User: The target is a bacterial tRNA/rRNA methyltransferase SpoU type domain-containing protein.

Target sequence: MKKYVILHNIRSRHNVGAIFRTCDGAGVSKIFLTGYTPAPIDRFGRVVGEIKKTSLGASEMVEWEQTDDARSIIRLLQDKGAIVVAVEQAPNSISLYDFDEPKNIAYVFGNEITGVESEVLAECDGIIEIPMAGQKESLNVSSTVAIVLFQKPA

Starting minibinder: GGSPDERARRAYAEGVREQFNGAKTILFSLYALPRPDLSPAERAAVRARVFAIRADNRELSRELFDGPEVPTVEELRRAERRLAELMREARPLQ

The two are predicted to dock like this:
Amino acid sequence: MKKYVILHNIRSRHNVGAIFRTCDGAGVSKIFLTGYTPAPIDRFGRVVGEIKKTSLGASEMVEWEQTDDARSIIRLLQDKGAIVVAVEQAPNSISLYDFDEPKNIAYVFGNEITGVESEVLAECDGIIEIPMAGQKESLNVSSTVAIVLFQKPA
Amino acid sequence: GGSPDERARRAYAEGVREQFNGAKTILFSLYALPRPDLSPAERAAVRARVFAIRADNRELSRELFDGPEVPTVEELRRAERRLAELMREARPLQ
């Protein structure tokens, strides 16, 4: 089983750090940081302290790669045998609770406010959503990642 | 703006793209949703077949979404034939 995470246009270093910790706990094979998502190492090779601190060091344990182009990463993973799904509220989504998770999977998570833009969604194999019972239509992205990655008991 | 021919070709292109996205939704559902009517071996075979259909049609996806916004009529007709073939291959899996 291989799990990948694509963090596309995540704004918050705090969220990125929390997601790294969650990905380490879930056994994620690699994190792809796409668009303007901040990386644990800046352009000058310096450690981004906020990400290291919020990840509790997981940013040094989980393999990651930074690139501008989410669609190229999605295609690469698909060519290597992954099913790539976006996690988003959308009319053509399926519920996480109806989702039969494949052994080779990549999850795309988007901007905290605007989600995943249509061009990136169109590249994915499909869209899954977490059904909401309350008035809020979305969760903090780090919470969403945790729910998705731990959808099945260990 | 644009000529009547260009507007018609644009509408045609958008229709073909919508049909392709519908086909992707069908393939994703066949892959991703539980199939309690199938044995584990049959379920794995459906997933493998969907995976192969998806792989065979990656170039069509790139042509429709990375290519010109308004492809030629010949390109659109070819895309439609490829899409019809995709759907014929998917039909027995439903």
């Amino acid at each position: 089983m291989k799990k990948y995470v694509i963090l596309h246009n995540i704004r918050s270093r705090h969220n990125v750090g929390a997601i790294f910790r969650t990905c380490d706990g879930a056994g994620v094979s690699k994190i792809f940081l796409t668009g303007y998502t901040p990386a644990p190492i800046d352009r000058f090779g310096r450690v981004v302290g906020e990400i290291k601190k919020t990840s509790l060091g997981a940013s040094e344990m989980v393999e990651w790669e930074q690139t501008d182009d989410a669609r190229s990463i999605i295609r690469l993973l698909q060519d290597k045998g992954a099913i790539v799904v976006a996690v988003e509220q959308a009319p053509n989504s399926i519920s996480l609770y109806d989702f039969d998770e494949p052994k080779n999977i990549a999850y795309v998570f988007g901007n905290e406010i605007t989600g995943v833009e249509s061009e990136v969604l169109a590249e994915c194999d499909g869209i899954i959503e977490i059904p909401m019972a309350g008035q809020k239509e979305s969760l903090n992205v780090s919470s969403t990642v945790a729910i998705v990655l731990f959808q099945k008991p260990a | 703006g644009g000529s009547p021919d260009e507007r018609a070709r644009r509408a045609y292109a958008e229709g073909v793209r919508e049909q392709f996205n519908g086909a992707k939704t069908i393939l994703f559902s066949l892959y991703a949703l539980p199939r309690p009517d199938l044995s584990p071996a049959e379920r794995a075979a459906v997933r493998a077949r969907v995976f192969a259909i998806r792989a065979d049609n990656r170039e069509l996806s790139r042509e429709l979404f990375d290519g010109p916004e308004v492809p030629t009529v010949e390109e659109l007709r070819r895309a439609e034939r490829r899409l019809a073939e995709l759907m014929r291959e998917a039909r027995p899996l439903q």

Expert: All structures and effects on binding discussed here are computed estimates, untested by experiment.

User: If a variant with Thr25→Leu, Leu33→Tyr and Asp66→Gln were built, would it beat the starting binder?

Expert: Probably not; it is predicted to fall short. In the binder's loop after helix 1, Leu33 rests against target Ile94 and Asp98, whereas tyrosine keeps only Asp98. Neutral Gln66 gives up the aspartate's salt bridges to target Arg71 and Arg75. Leu25 makes firmer contact with target Asn92, apparently too little to compensate. The starting design remains the reference.

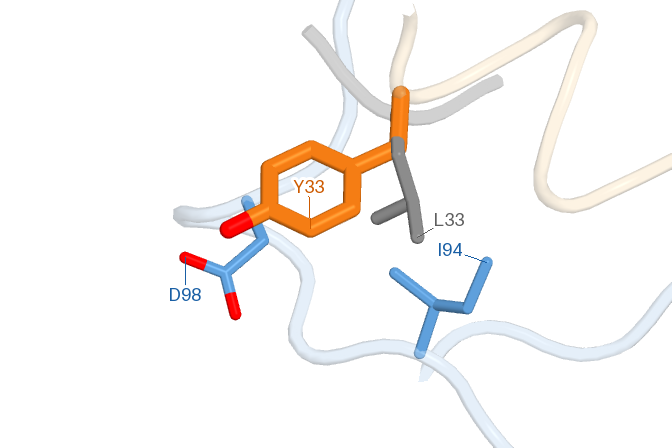
Leu33→Tyr, with the old side chain gray, the new one orange, and target Ile94 and Asp98 blue. The close-ups each come from a single predicted structure, whose polar contacts are dashed; only those that persist from model to model count as bonds in the text.

User: Predict the effect of Leu33→Met and Arg58→Thr on complex formation.

Expert: Complex formation is predicted to be favoured, so this becomes the reference. Flexible, nonpolar Met33 preserves the contacts with target Ile94 and Asp98. In helix 2, Thr58 loses arginine's links to target Gln78 and Asp79, but binder Arg62 gains a hydrogen bond to Gln78, and binder Pro34 now touches target Asp100. These mixed changes do not clearly explain the gain.

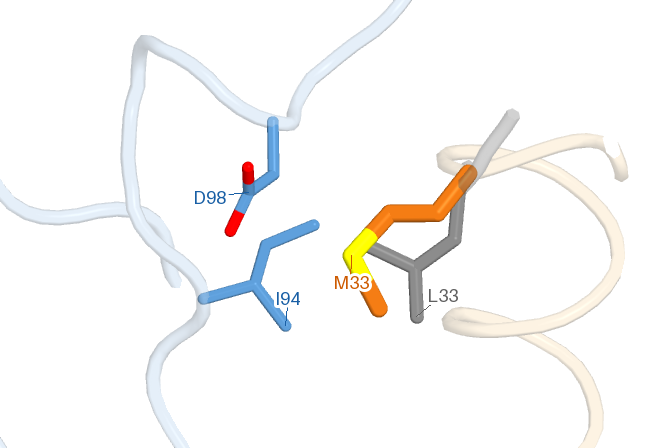
Leu33→Met beside target Ile94 and Asp98.

User: Would ordering Ser29→Tyr with Arg62→Glu give me a better binder?

Expert: No, a much worse one is predicted. Unlike serine, Tyr29 engages the target, at Ile94 and the Asn92 backbone. In helix 2, Glu62 turns a like-charge encounter with target Arg75 into a salt bridge, but loses arginine's hydrogen bond to Gln78 and salt bridge to Asp79. Binder Arg54 also releases the target's Ala82 backbone. These losses may outweigh the new contacts.

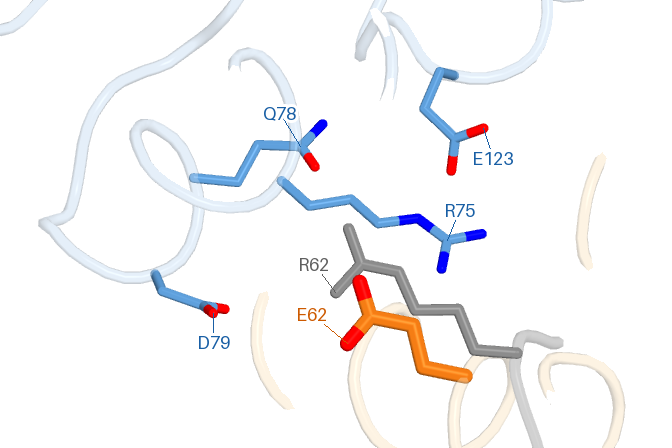
Arg62→Glu among target Arg75, Gln78, Asp79 and Glu123.

User: Would a variant carrying Arg47→Tyr and Arg62→Glu beat the reference?

Expert: Probably not; it is predicted to fall far short. The binder has no reliable placement, so its new contacts are unknown. In the reference, Arg47 of helix 2 holds target Asp100 by both backbone and carboxylate. Tyrosine cannot supply that salt bridge, which plausibly compounds the charge reversal at position 62.

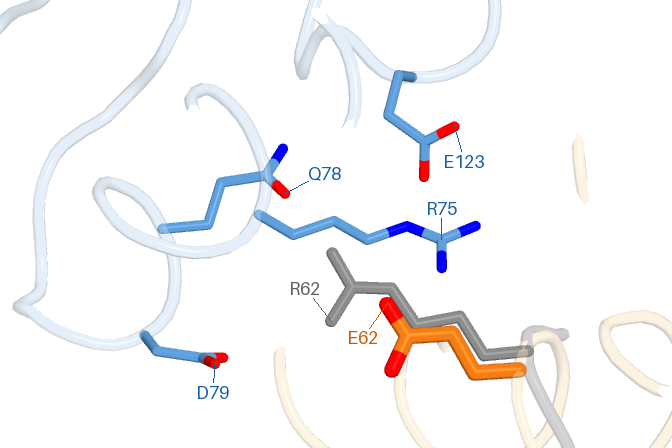
Arg62→Glu with target Arg75, Gln78, Asp79 and Glu123.

User: What should Tyr31→Trp and Ala32→Leu do to complex formation?

Expert: It is predicted to be strongly disfavoured, with no dependable bound arrangement. At the end of helix 1, Tyr31 normally lies against target Ile83 and Pro102, while Ala32 touches target Phe99 and shares a backbone hydrogen bond with Asp100. Enlarging both side chains may obstruct this close approach.

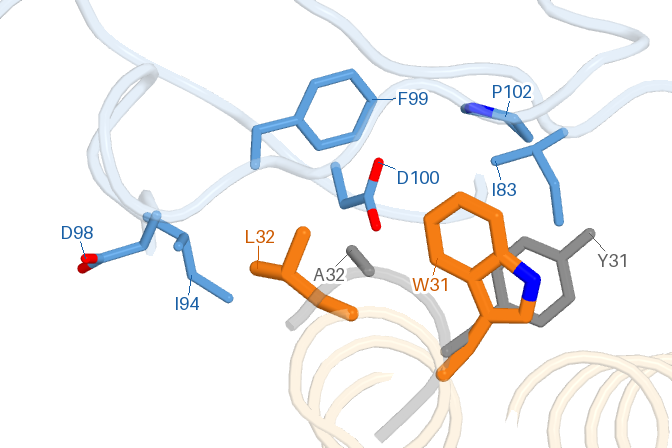
Tyr31→Trp and Ala32→Leu near target Ile83, Phe99, Asp100 and Pro102.

User: Would I get a better binder by ordering Phe28→Leu with Arg62→Trp?

Expert: No, expect a much worse one, whose position on the target is uncertain. Phe28 in helix 1 covers a largely nonpolar target patch made of Val85, Ile94, Phe99, Asp125 and Gly126. Leucine may fill it less completely, though tryptophan also removes the charge that pairs binder Arg62 with target Asp79.

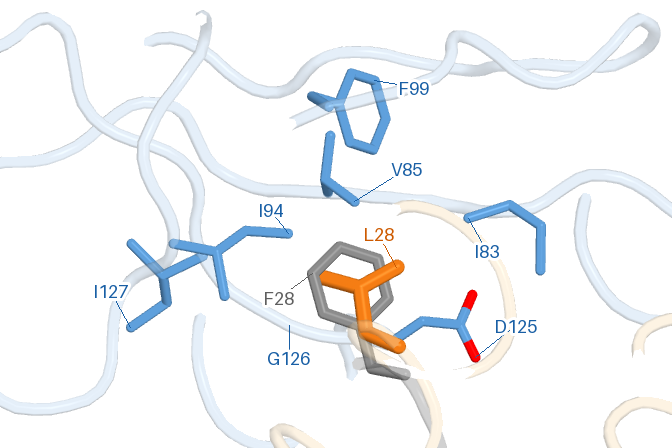
Phe28→Leu by target Val85, Ile94, Phe99, Asp125 and Gly126.

User: Suppose Phe28→Arg, Arg47→Ala and Arg62→Tyr were combined. Would that outperform the reference?

Expert: Probably not; predicted binding is far poorer. The binder adopts a different orientation, with Arg28 pairing with target Glu123, Ala47 meeting target Asn92, and Tyr62 lying against target Lys80 and Gly81. A charge is costly to bury where Phe28 sat, which, along with losing the grip on target Asp100, could explain the move.

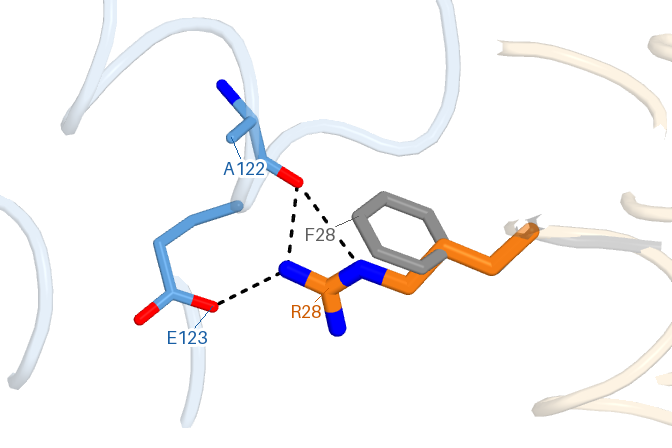
Phe28→Arg near target Ala122 and Glu123, with the old binder laid onto the new pose.

User: Predict how Pro34→Asn, Arg47→Asn and Arg62→Ser affect complex formation.

Expert: It is predicted to be strongly disfavoured, and no clear binding mode emerges. Binder Pro34 and Arg47 both contact target Asp100 in the reference, while Arg62 reaches target Gln78 and Asp79. Short, neutral side chains can form hydrogen bonds, but probably cannot replace the arginines' reach and charge.

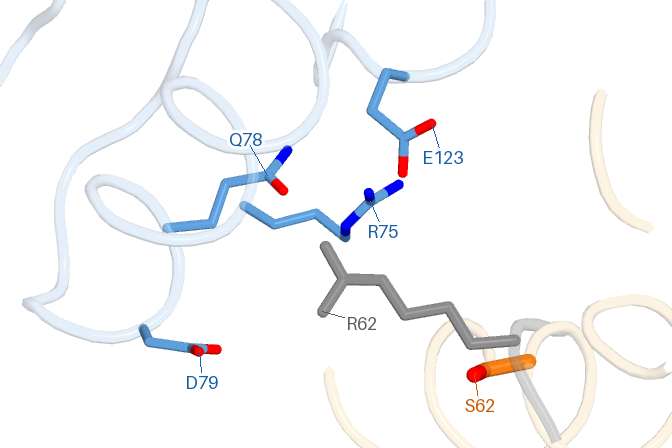
Arg62→Ser with target Arg75, Gln78, Asp79 and Glu123.

User: Would ordering Met33→Leu and Pro34→Leu improve on what I have?

Expert: Yes, a better binder is predicted, and it becomes the reference. Leu33 keeps methionine's contacts with target Ile94 and Asp98. Where Pro34 touched only target Asp100, Leu34 lies along Asp98, Phe99 and Asp100 and forms a backbone hydrogen bond with Asp98. Proline lacks a backbone NH, so supplying one may help this loop fit. The gain comes although binder Phe28 loses contact with target Phe99, and binder Arg62 with Asp79.

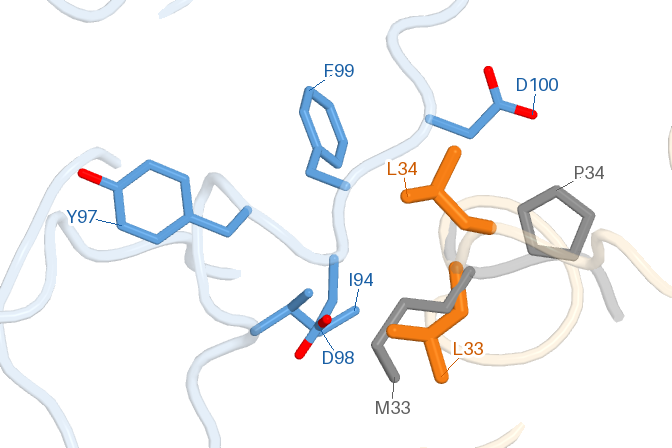
Met33→Leu and Pro34→Leu by target Ile94, Asp98, Phe99 and Asp100, with the old binder laid onto the new pose.

User: If built, would Lys24→Tyr with Phe28→Gln beat this reference?

Expert: Probably not; it is expected to fall far short, without a trustworthy bound structure. Lys24 in helix 1 donates hydrogen bonds to the target backbone at Ala122 and Cys124, an arrangement tyrosine is unlikely to copy. Glutamine meanwhile puts a polar amide in place of the ring covering target Val85 and Ile94.

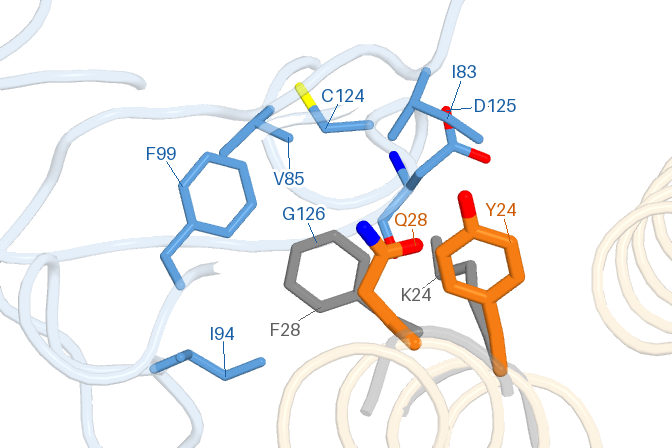
Lys24→Tyr and Phe28→Gln near target Val85, Ile94, Cys124 and Asp125, with the variant laid onto the earlier pose.

User: How would complex formation respond to Arg47→Val and Arg62→Glu?

Expert: It is predicted to be strongly disfavoured, and the new contacts cannot be assigned. In this reference, binder Arg47 pairs with target Asp100, and binder Arg62 with target Glu123. Removing one positive charge and reversing the other probably suits these acidic partners poorly.

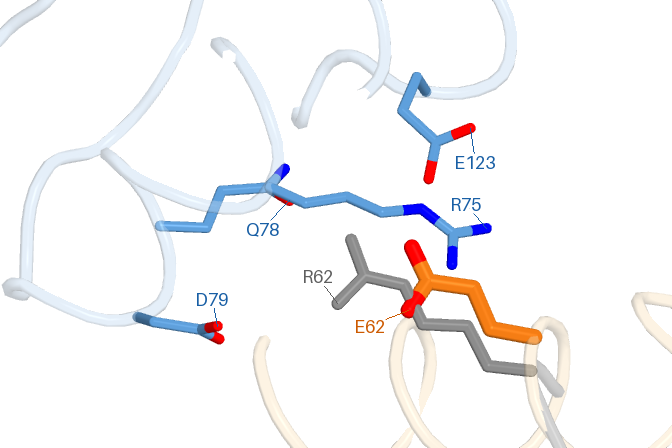
Arg62→Glu near target Arg75, Gln78, Asp79 and Glu123, with the variant laid onto the earlier pose.

User: Would an order for Ser29→Met, Phe51→Arg and Asp66→Glu yield a better binder?

Expert: No, the prediction is a much worse binder with no settled position. Phe51 in helix 2 rests on target Gly81 and Ile83, which offer arginine no countercharge. That is a plausible cause, but the trial also enlarges Ser29, which grazes target Ile94, and lengthens Asp66, the partner of target Arg75.

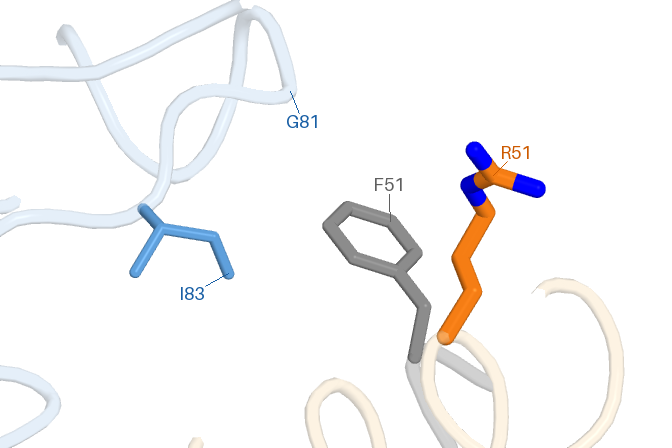
Phe51→Arg beside target Gly81 and Ile83, with the variant laid onto the earlier pose.

User: Assuming Asn57→Gln, Thr58→Arg and Glu59→Ala were built together, would they beat the reference?

Expert: Most likely, yes; binding is predicted to improve, making this the reference. Unlike threonine, the restored Arg58 reaches the target, lying against Gln78 and forming a salt bridge with Asp125. Binder Lys24, Phe28 and Arg47 gain contacts with target Asp125, Ile128 and Pro102, respectively. Positions 57 and 59 make no lasting target contact before or after, though glutamine and alanine may stabilize helix 2. Since an earlier improvement removed Arg58, its benefit may depend on context.

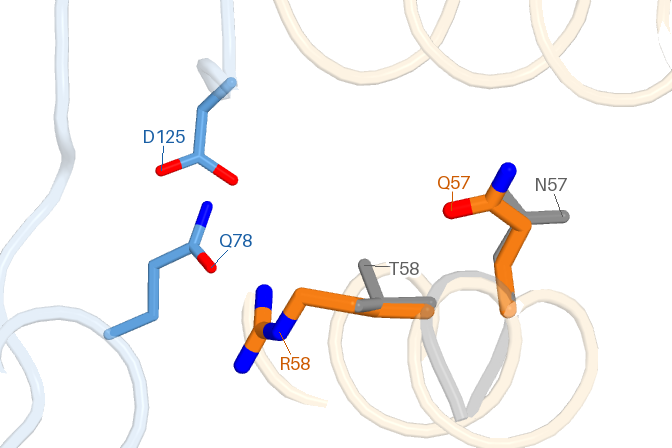
Thr58→Arg and Asn57→Gln with target Gln78 and Asp125.

User: Predict the effect of Ala32→Phe, Leu34→Arg and Arg62→Gln on complex formation.

Expert: It is predicted to be strongly disfavoured. Phe32 adds contacts with target Ile83 and Pro102 but loses alanine's backbone hydrogen bond to Asp100. Arg34 abandons leucine's hold on target Asp98 through Asp100, and Gln62 retains only contact with target Arg75. Extra bulk seems a poor trade for backbone pairing with this target loop.

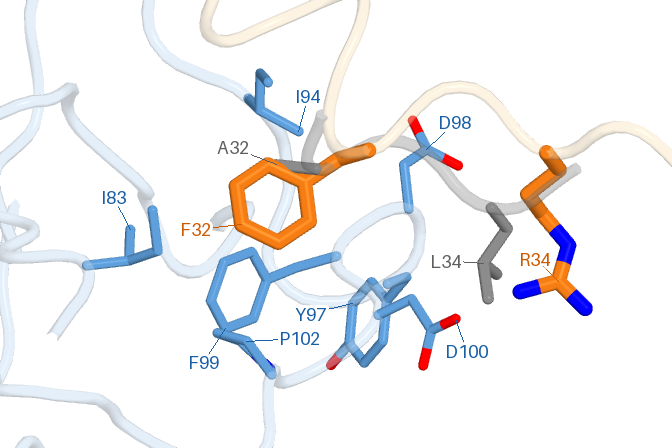
Ala32→Phe and Leu34→Arg near target Ile83, Asp98, Phe99, Asp100 and Pro102.

User: Would ordering Thr25→Val, Arg47→Ala and Arg62→Tyr give me a better binder?

Expert: No, a much worse one is expected. Val25 sits more closely against target Asn92, but Ala47 loses arginine's contacts with target Asp100 and Pro102. Tyr62 still touches target Arg75 and hydrogen bonds to Gln78 and Glu123, yet lacks the salt bridge to Asp79. Neutral contacts apparently fail to replace the charged ones.

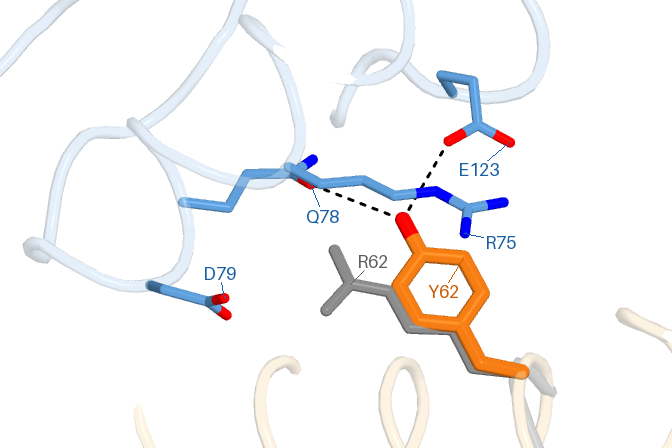
Arg62→Tyr among target Arg75, Gln78, Asp79 and Glu123.

User: Would a variant with Lys24→Arg and Arg62→Val outdo the reference?

Expert: Probably not; it is predicted to fall far short. Arg24 keeps the charge, the contact with target Asp125 and the hydrogen bond to the Ala122 backbone, but misses Cys124, perhaps because its broader tip fits differently. Short Val62 loses hold of target Arg75, Gln78 and Asp79. Either replacement could be responsible.

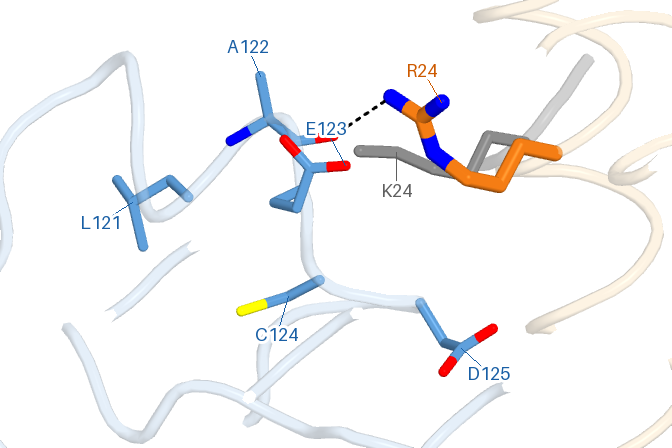
Lys24→Arg by target Ala122, Cys124 and Asp125.

User: What would Lys24→Phe, Phe28→Thr and Ser29→Ile do to complex formation?

Expert: It is predicted to be strongly disfavoured, leaving the binder's placement unresolved. Phe24 cannot make lysine's side-chain hydrogen bonds to target Ala122 and Cys124, and Thr28 is probably too small to span target Val85, Ile94 and Ile128. The effect of Ile29, where serine only brushed Ile94, is unclear.

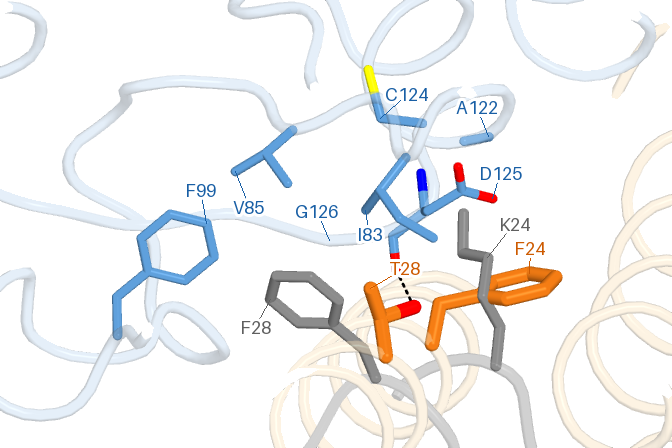
Lys24→Phe and Phe28→Thr near target Val85, Ala122, Cys124 and Asp125.

User: Would ordering Lys24→Ser with Tyr31→Trp get me a better binder?

Expert: No, a much worse binder is predicted. Ser24 loses the hydrogen bonds to target Ala122 and Cys124 and scarcely reaches Asp125. Trp31 keeps tyrosine's target partners, Ile83 and Pro102, but binder Arg47 loses contact with Pro102, and binder Phe51 with target Gly81. The larger ring may disturb its neighbours, adding to the loss of lysine.

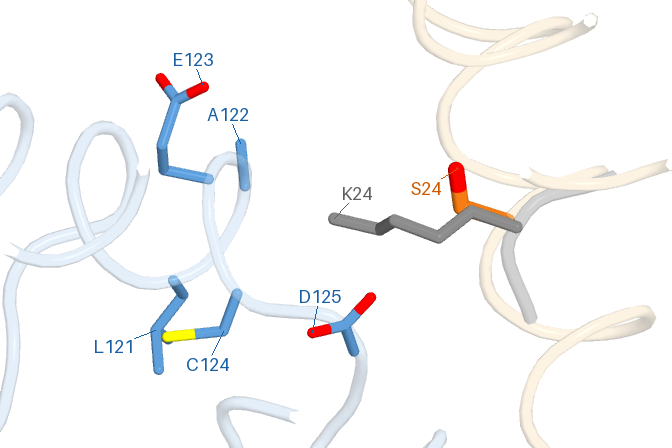
Lys24→Ser with target Ala122, Cys124 and Asp125.

User: Which design is best overall, and what does this target want from a binder?

Expert: The best is the reference established by Asn57→Gln, Thr58→Arg and Glu59→Ala, which is predicted to bind far better than the start, with a confidently modelled interface. Because positions 33 and 58 revert, its net replacements are Pro34→Leu, Asn57→Gln and Glu59→Ala.

Final sequence: GGSPDERARRAYAEGVREQFNGAKTILFSLYALLRPDLSPAERAAVRARVFAIRADQRALSRELFDGPEVPTVEELRRAERRLAELMREARPLQ

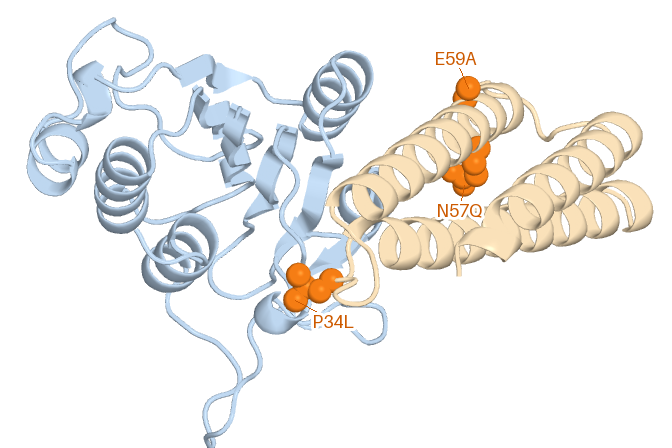
The final complex, with the target pale blue, the binder pale orange, and side chains that differ from the start as orange spheres.

Every trial combines replacements, so individual preferences are inferences. The predictions favour an aromatic centre on the binder, with Phe28 over target Val85, Ile94 and Ile128, and Tyr31 and Phe51 around target Ile83. Beside it, they favour a small Ala32 and a Leu34 that pair with the target backbone at Asp100 and Asp98, with leucine or methionine between them.

Around this centre, they favour long, positive binder side chains: Lys24 for the target backbone at Ala122 and Cys124, Arg47 for target Asp100, and Arg62 for target Gln78 and Asp79, despite nearby Arg75. Binder Arg43, Arg54, Arg58 and Asp66 supply further salt bridges. The predictions disfavour designs that shrink the aromatic centre or make it polar, crowd positions 31 and 32, or give up Lys24, Arg47 or Arg62, even when the replacement makes new contacts.